User: The target is the outer membrane lipoprotein carrier protein LolA, from the Chryseobacterium group.

Target sequence: MNTKNLVLMLILFSTYGFSQKSDTVFIKKENGHKIYKIQNRTSDLYNDISNFKEFEKDNNEKISQIGLNSRWIRIHKYNGKYFLYGPCDWCNDTKFQLGDNSIQIRGCELKTYKIISAKKINQREYKIAYVPLSAKKRKTVLKIKEIDSQYNIYEFSYRDGIDRSKMLFIRDSDYKSFDIINNECKYEKSPELKFED

Starting minibinder sequence: MKEIEFTEELFKKAFEFFEKKGNYRMYNRVKSLYKRYLKEGKLYIGEDGSVSTPDEPIILPAPPREQLKEFVKSLK

Predicted structure:
Amino acid sequence: MNTKNLVLMLILFSTYGFSQKSDTVFIKKENGHKIYKIQNRTSDLYNDISNFKEFEKDNNEKISQIGLNSRWIRIHKYNGKYFLYGPCDWCNDTKFQLGDNSIQIRGCELKTYKIISAKKINQREYKIAYVPLSAKKRKTVLKIKEIDSQYNIYEFSYRDGIDRSKMLFIRDSDYKSFDIINNECKYEKSPELKFED
Amino acid sequence: MKEIEFTEELFKKAFEFFEKKGNYRMYNRVKSLYKRYLKEGKLYIGEDGSVSTPDEPIILPAPPREQLKEFVKSLK
Repeated sequence: MNTKNLVLMLILFSTYGFSQKSDTVFIKKENGHKIYKIQNRTSDLYNDISNFKEFEKDNNEKISQIGLNSRWIRIHKYNGKYFLYGPCDWCNDTKFQLGDNSIQIRGCELKTYKIISAKKINQREYKIAYVPLSAKKRKTVLKIKEIDSQYNIYEFSYRDGIDRSKMLFIRDSDYKSFDIINNECKYEKSPELKFED
Repeated sequence: MKEIEFTEELFKKAFEFFEKKGNYRMYNRVKSLYKRYLKEGKLYIGEDGSVSTPDEPIILPAPPREQLKEFVKSLK
């Protein structure tokens, strides 16, 4: 056995292991771009997904006393499992911040609403009435319901303009319990993955 | 803070900046801002990457705002 060849194989083996290719799993290819599952909890994508820097601080003592967390991150169901998602279009990355005085909802832009009332309906369900800050004061209700206690998944039902939306959320603090599905976003029209929710 | 008024030419530069970097998430964000510009007639961008209409700020997610800051720096 050639000692030089053995050392070269060990170096190549170490380099390959260091690349961590097993932490990124191909899901599908769409129009020449790829969608991956990210399993490595140290991925920089977690920093983007958990980022709330654009949100204004608000007191959250009253919200906390009824058992609601302040910060919420969108989650999706895919092939029977829950995933965080790195979309091609940031308009598809929704976040909520619930405070004593306001709800802040970030889709394409961050919008702030004034809270009228917040109450716990039962052990798994909450209702928050809110109005826009604009001159038009159309009252809206956000319903929050825990739908999967094993993974602490909540369904938010709310109005976005004239349409009502239902979306799945987790508490900000739970974000590292889930893998990320990342859309490569190689082209301006890279389609988003279709989820079950 | 200094604000720069968006023009058709400035949007063209923004599209080129992010396309050259292969940053299509930001390319799509600029496309959304351009649609807002066509609707509002005027948009402004600050040195910190903040964007506003004449009447109010447009509050962007932190990653887009920080990346627009880098675009503004590139104009100097």

Advisor: Every structure and binding effect discussed here is a computed prediction, not a measurement.

User: The first trial is L60T. The binder's loop residue L60 only grazes the target's E54 and C108. Would this be a step backward?

Advisor: Yes, predicted binding worsens, and the complex has no reliable pose. Such light contacts don't explain that, though leucine may help shape the loop. The starting design remains the baseline.

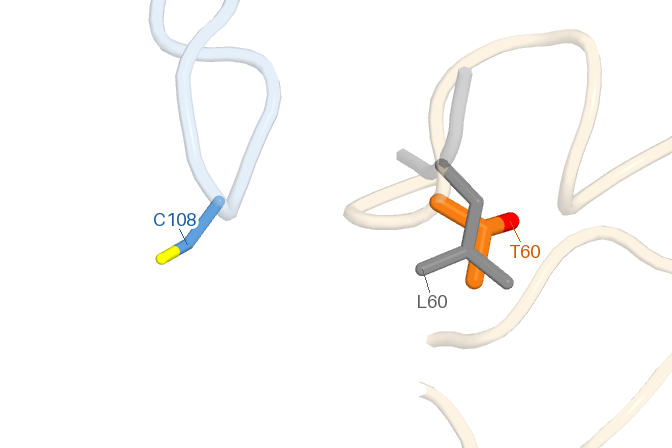
L60T near the target's C108, with the old side chain gray, the new one orange and target residues blue. In every panel, a dashed line is a polar contact in that particular model; a bond that most other predictions lack is treated as absent in the text.

User: Suppose L60F and A62K were introduced together. A62, in the binder's helix 3, rests against the target's K53 and hydrogen-bonds through its backbone to E54. What would happen to binding?

Advisor: It would probably weaken, again without a dependable pose. Lysine might repel K53, or phenylalanine might crowd the loop. Neither is kept.

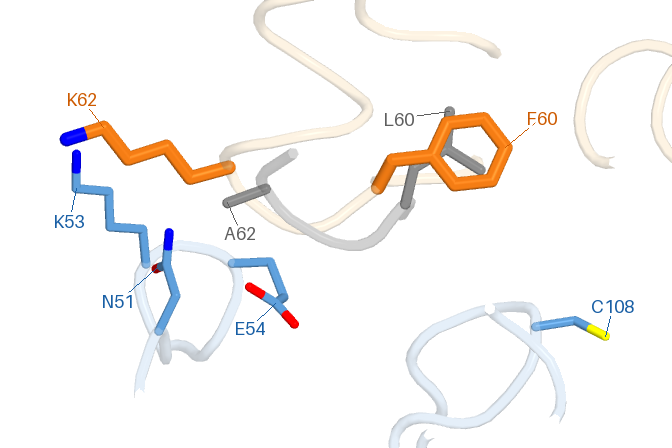
L60F and A62K overlaid on the earlier pose, with the target's N51, K53, E54 and C108.

User: The binder's Y24, in helix 2, lies along target residues C185 to E188. Its loop residue I59 packs against the target's L110, and their backbones hydrogen-bond. So if I introduce Y24L and I59M, does binding go down?

Advisor: Yes, it is predicted to drop, and the binder's placement becomes uncertain. Losing tyrosine's broad ring may matter, but methionine could also contribute. The baseline stands.

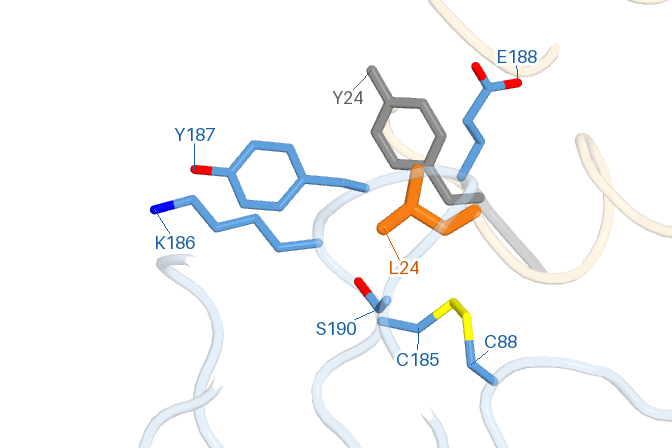
Y24L overlaid on the earlier pose, beside the target's C88 and C185 to E188.

User: Next come S32Y and E40D, both in helix 2, where neither original residue steadily touches the target. Describe the change in predicted affinity.

Advisor: Predicted affinity rises sharply. Y32 packs against the target's C108 and E109 and hydrogen-bonds to E109, while D40 stays out of contact and the binder's P63 leaves the target's W90. Tyrosine plausibly fills space that serine cannot reach, although neither change is tried alone. This pair becomes the baseline.

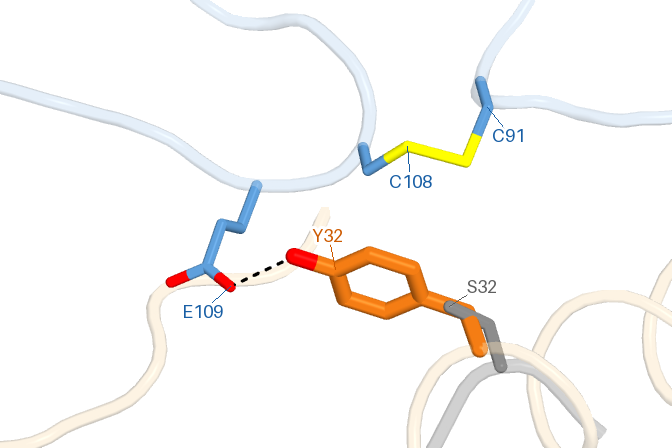
S32Y with the target's C91, C108 and E109.

User: The binder's R25, in helix 2, hydrogen-bonds to the target backbone at P87 and N183 and packs against C88, W90 and C185. Y24 now covers K186 to E188. Would Y24L with R25T be a gain or a loss?

Advisor: A large predicted loss, with no trustworthy pose. Threonine is probably too short to replace arginine's hydrogen bonds, though Y24L may share the blame. Both are discarded.

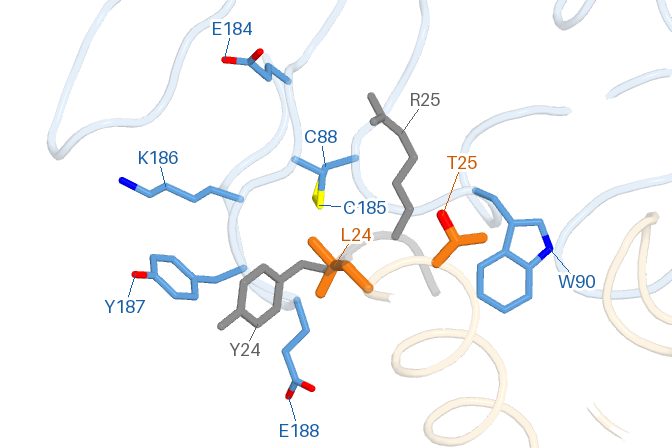
Y24L and R25T with the target's C88, W90 and E184 to E188.

User: Now take Y24S alone, removing the ring from that same K186 to E188 stretch. Is it enhancing, neutral or detrimental?

Advisor: Detrimental, in the prediction. S24 hydrogen-bonds to the target backbone at C185 and K186 and touches C185 and Y187. The binder's N28 gains contact with the target's E188, but K31 loses its salt bridge there. The new bonds apparently cannot make up for the ring's coverage, so Y24 stays.

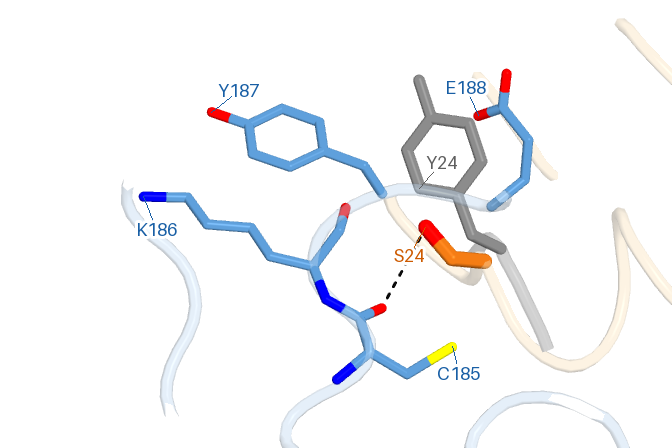
Y24S with the target's C185, K186, Y187 and E188.

User: The binder's R36, in helix 2, forms a salt bridge with the target's E109. Would R36K be a step backward?

Advisor: Yes, modelled binding worsens. K36 still forms the bridge and also packs against E109, so the contacts offer no clear explanation. Arginine's flat, branched tip may suit the carboxylate better. R36 is retained.

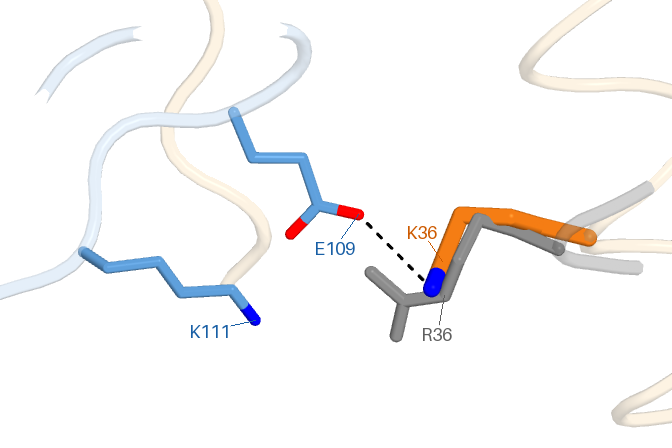
R36K with the target's E109 and K111.

User: The binder's R29, in helix 2, touches the target's C108 and hydrogen-bonds to its backbone. P64, in helix 3, rests on W90. Suppose R29Q and P64D were introduced. What would happen?

Advisor: Binding would likely improve. Q29 and the binder's P61 now pack against W90, which D64 only brushes. A shorter, neutral residue at 29 may fit better beside the tryptophan, but the two effects cannot be separated. Both join the baseline.

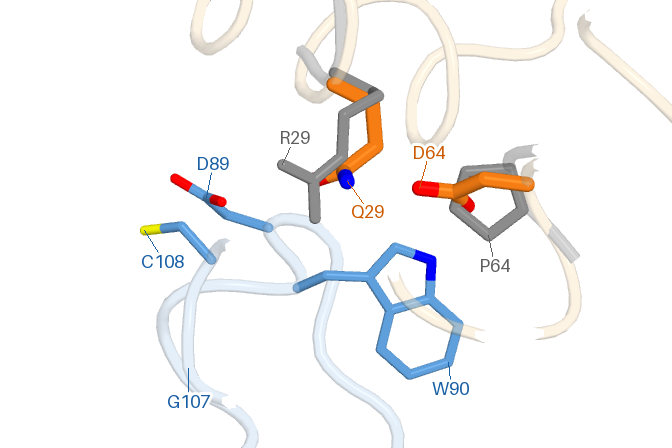
R29Q and P64D with the target's D89, W90, G107 and C108.

User: Y24 still lies along K186 to E188, and R25 hydrogen-bonds to the target's P87, N182 and N183. If I introduce Y24F and R25A, does binding go down?

Advisor: Yes, it drops steeply in the prediction, and no convincing pose emerges. Phenylalanine preserves the ring while alanine removes arginine's side-chain hydrogen bonds, making R25A the likelier cause, though it isn't isolated. The baseline holds.

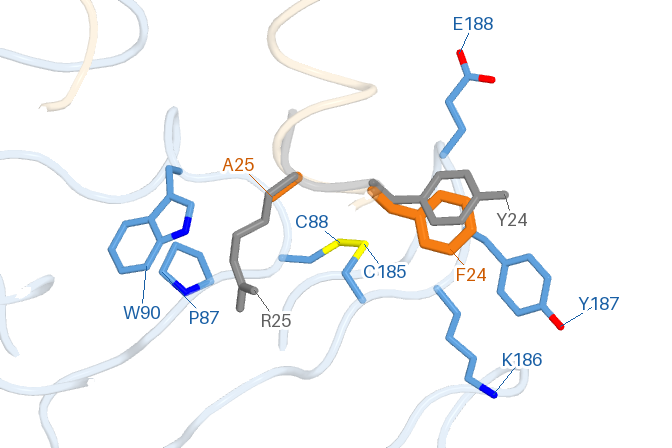
Y24F and R25A with the target's P87, C88, W90 and C185 to E188.

User: The binder's loop residue P61 sits against the target's W90 and R106. Describe the change in predicted affinity from P61R.

Advisor: Predicted affinity rises. R61 keeps those contacts and adds a salt bridge to the target's D48, which seems to outweigh the like charge of nearby R106. Elsewhere, the binder's R25 gains a hydrogen bond to the G86 backbone, Y32 reaches C91 and A62 meets K53, while Q29 leaves W90 and I59 leaves E54. This is the new baseline.

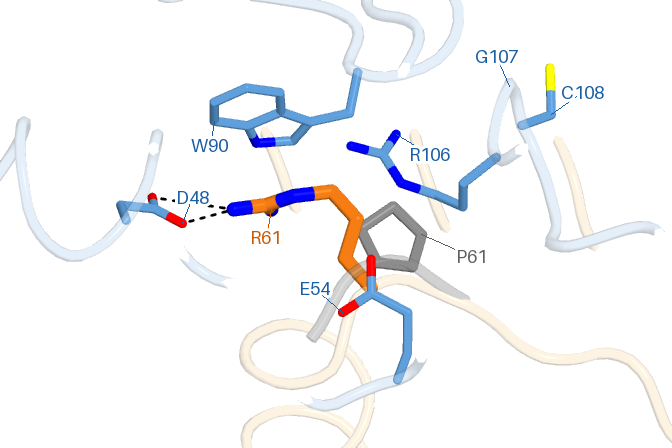
P61R with the target's D48, E54, W90 and R106.

User: What about R61P, replacing that partner of D48, together with P63Q, where the helix 3 proline touches the target's N51? A gain or a loss?

Advisor: A predicted loss. P61 contacts only R106, and Q63 just skims D48 and W90, although the binder's I59 regains E54. The missing salt bridge is a likely cause, with the part played by Q63 unclear. Neither is carried forward.

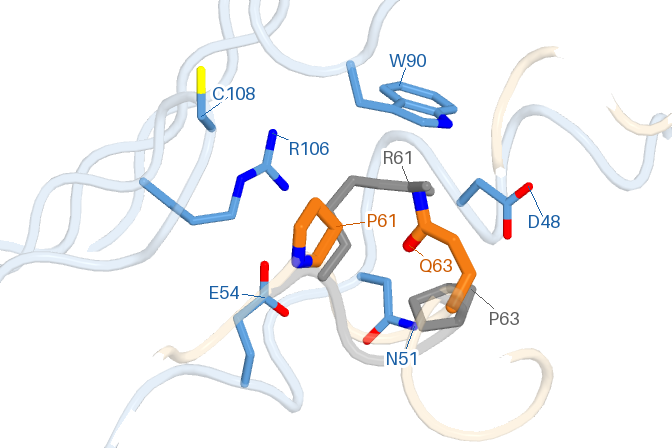
R61P and P63Q with the target's D48, N51, W90 and R106.

User: Classify R61L alone, which replaces the arginine touching D48, W90 and R106: enhancing, neutral or detrimental?

Advisor: Strongly detrimental, as modelled. Leucine still packs against W90 and R106, but the D48 bridge disappears, as does the binder's R25 bond to G86. Hydrophobic packing apparently cannot substitute for the charge pair, so R61 stays.

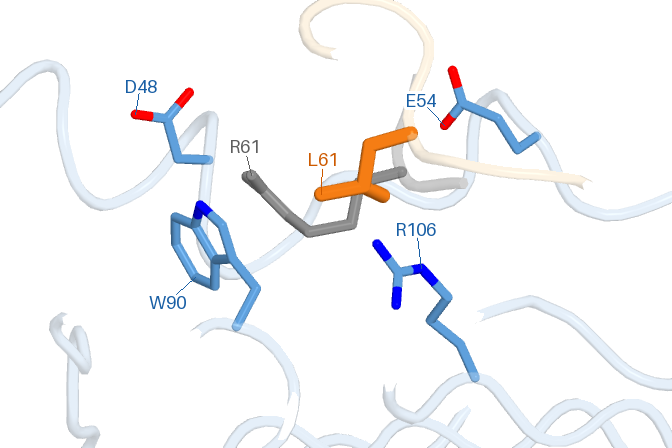
R61L with the target's D48, E54, W90 and R106.

User: The binder's Q29 now lightly touches the target's D89, W90, C91 and C108. Y32 packs against C91, C108 and E109 and hydrogen-bonds to E109. Would Q29E with Y32R be a step backward?

Advisor: Yes, predicted binding worsens greatly, and the pose is unresolved. Glutamate may repel D89, and arginine may fit the cysteines less well than an aromatic ring. Either could be responsible, and both are dropped.

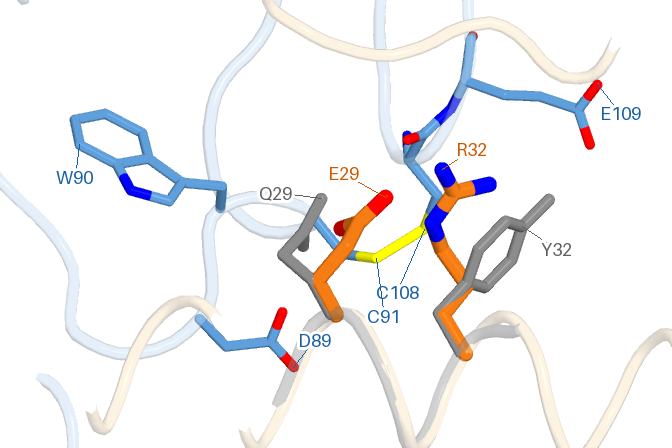
Q29E and Y32R overlaid on the earlier pose, with the target's D89, W90, C91, C108 and E109.

User: Suppose I59W and R61V were introduced, where I59 pairs with the target's L110 and R61 contacts D48, W90 and R106. What would happen?

Advisor: Binding would probably weaken considerably. W59 preserves the backbone bond and packing with L110, but V61 touches only R106, and the binder's R25 again loses G86. The resemblance to R61L points toward the lost arginine, without clearing tryptophan. The baseline is unchanged.

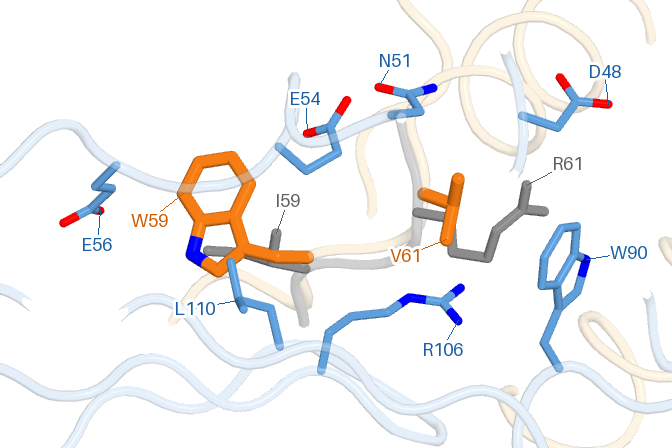
I59W and R61V with the target's D48, W90, R106 and L110.

User: The binder's loop residue P57 grazes the target's E109, and D64 grazes W90. If I introduce P57R and D64N, does binding go down?

Advisor: No, predicted binding holds about steady. R57 finds no lasting partner, and N64 remains marginal at W90. The binder's R61 adds a bridge to D93 and I59 touches E54, while N28 leaves D89. Both changed positions seem peripheral, and the baseline stays.

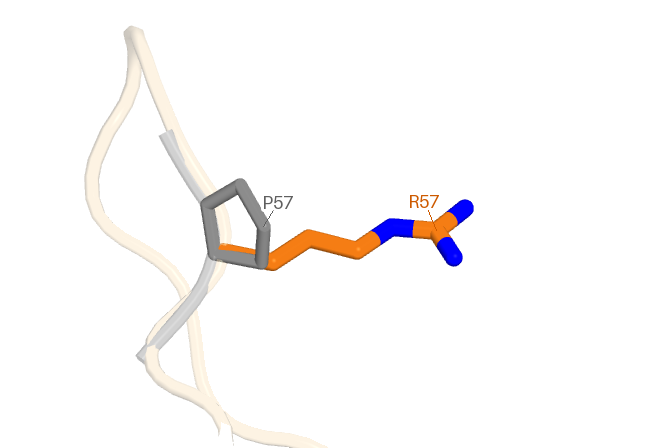
P57R, with no target residue close enough to be drawn.

User: Which design is best overall?

Advisor: The one carrying R29Q, S32Y, E40D, P61R and P64D. It has a confidently modelled interface and is predicted to bind far better than the start.

Final sequence: MKEIEFTEELFKKAFEFFEKKGNYRMYNQVKYLYKRYLKDGKLYIGEDGSVSTPDEPIILRAPDREQLKEFVKSLK

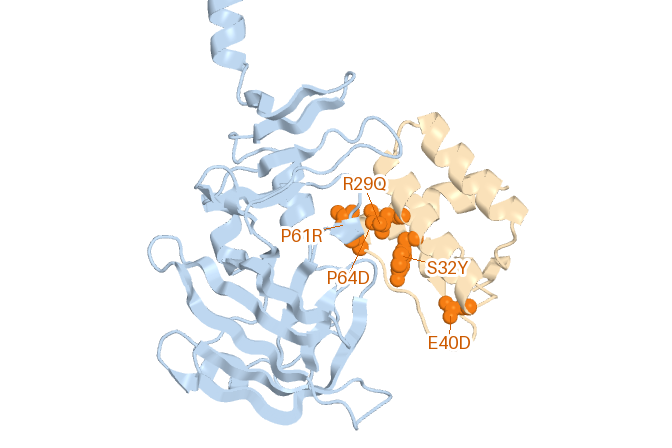
The final complex, with the target pale blue, the binder pale orange and side chains that differ from the start as orange spheres.

User: What does this target want from a binder?

Advisor: In binder helix 2, the predictions favor tyrosine at 24 along the target's K186 to E188, and arginine at 25 reaching the backbone of G86, P87 and N183. They also favor tyrosine at 32 against C91, C108 and E109, and arginine over lysine at 36 for E109. The evidence for 25 and 32 comes only from paired changes, as does that for neutral glutamine at 29. The binder's Y27 and K31 engage E188, and N28 meets C88 and D89, though these positions are never varied.

In the binder's loop, the predictions favor arginine at 61, bridging to D48 while lying against W90. The best design also keeps I59 paired with L110, leucine at 60 and a small residue at 62 beside K53 and E54.

They disfavor shortening 24 or 25, replacing L60 despite its sparse contacts, and putting a nonpolar residue at 61. Positions 57 and 64 appear more tolerant.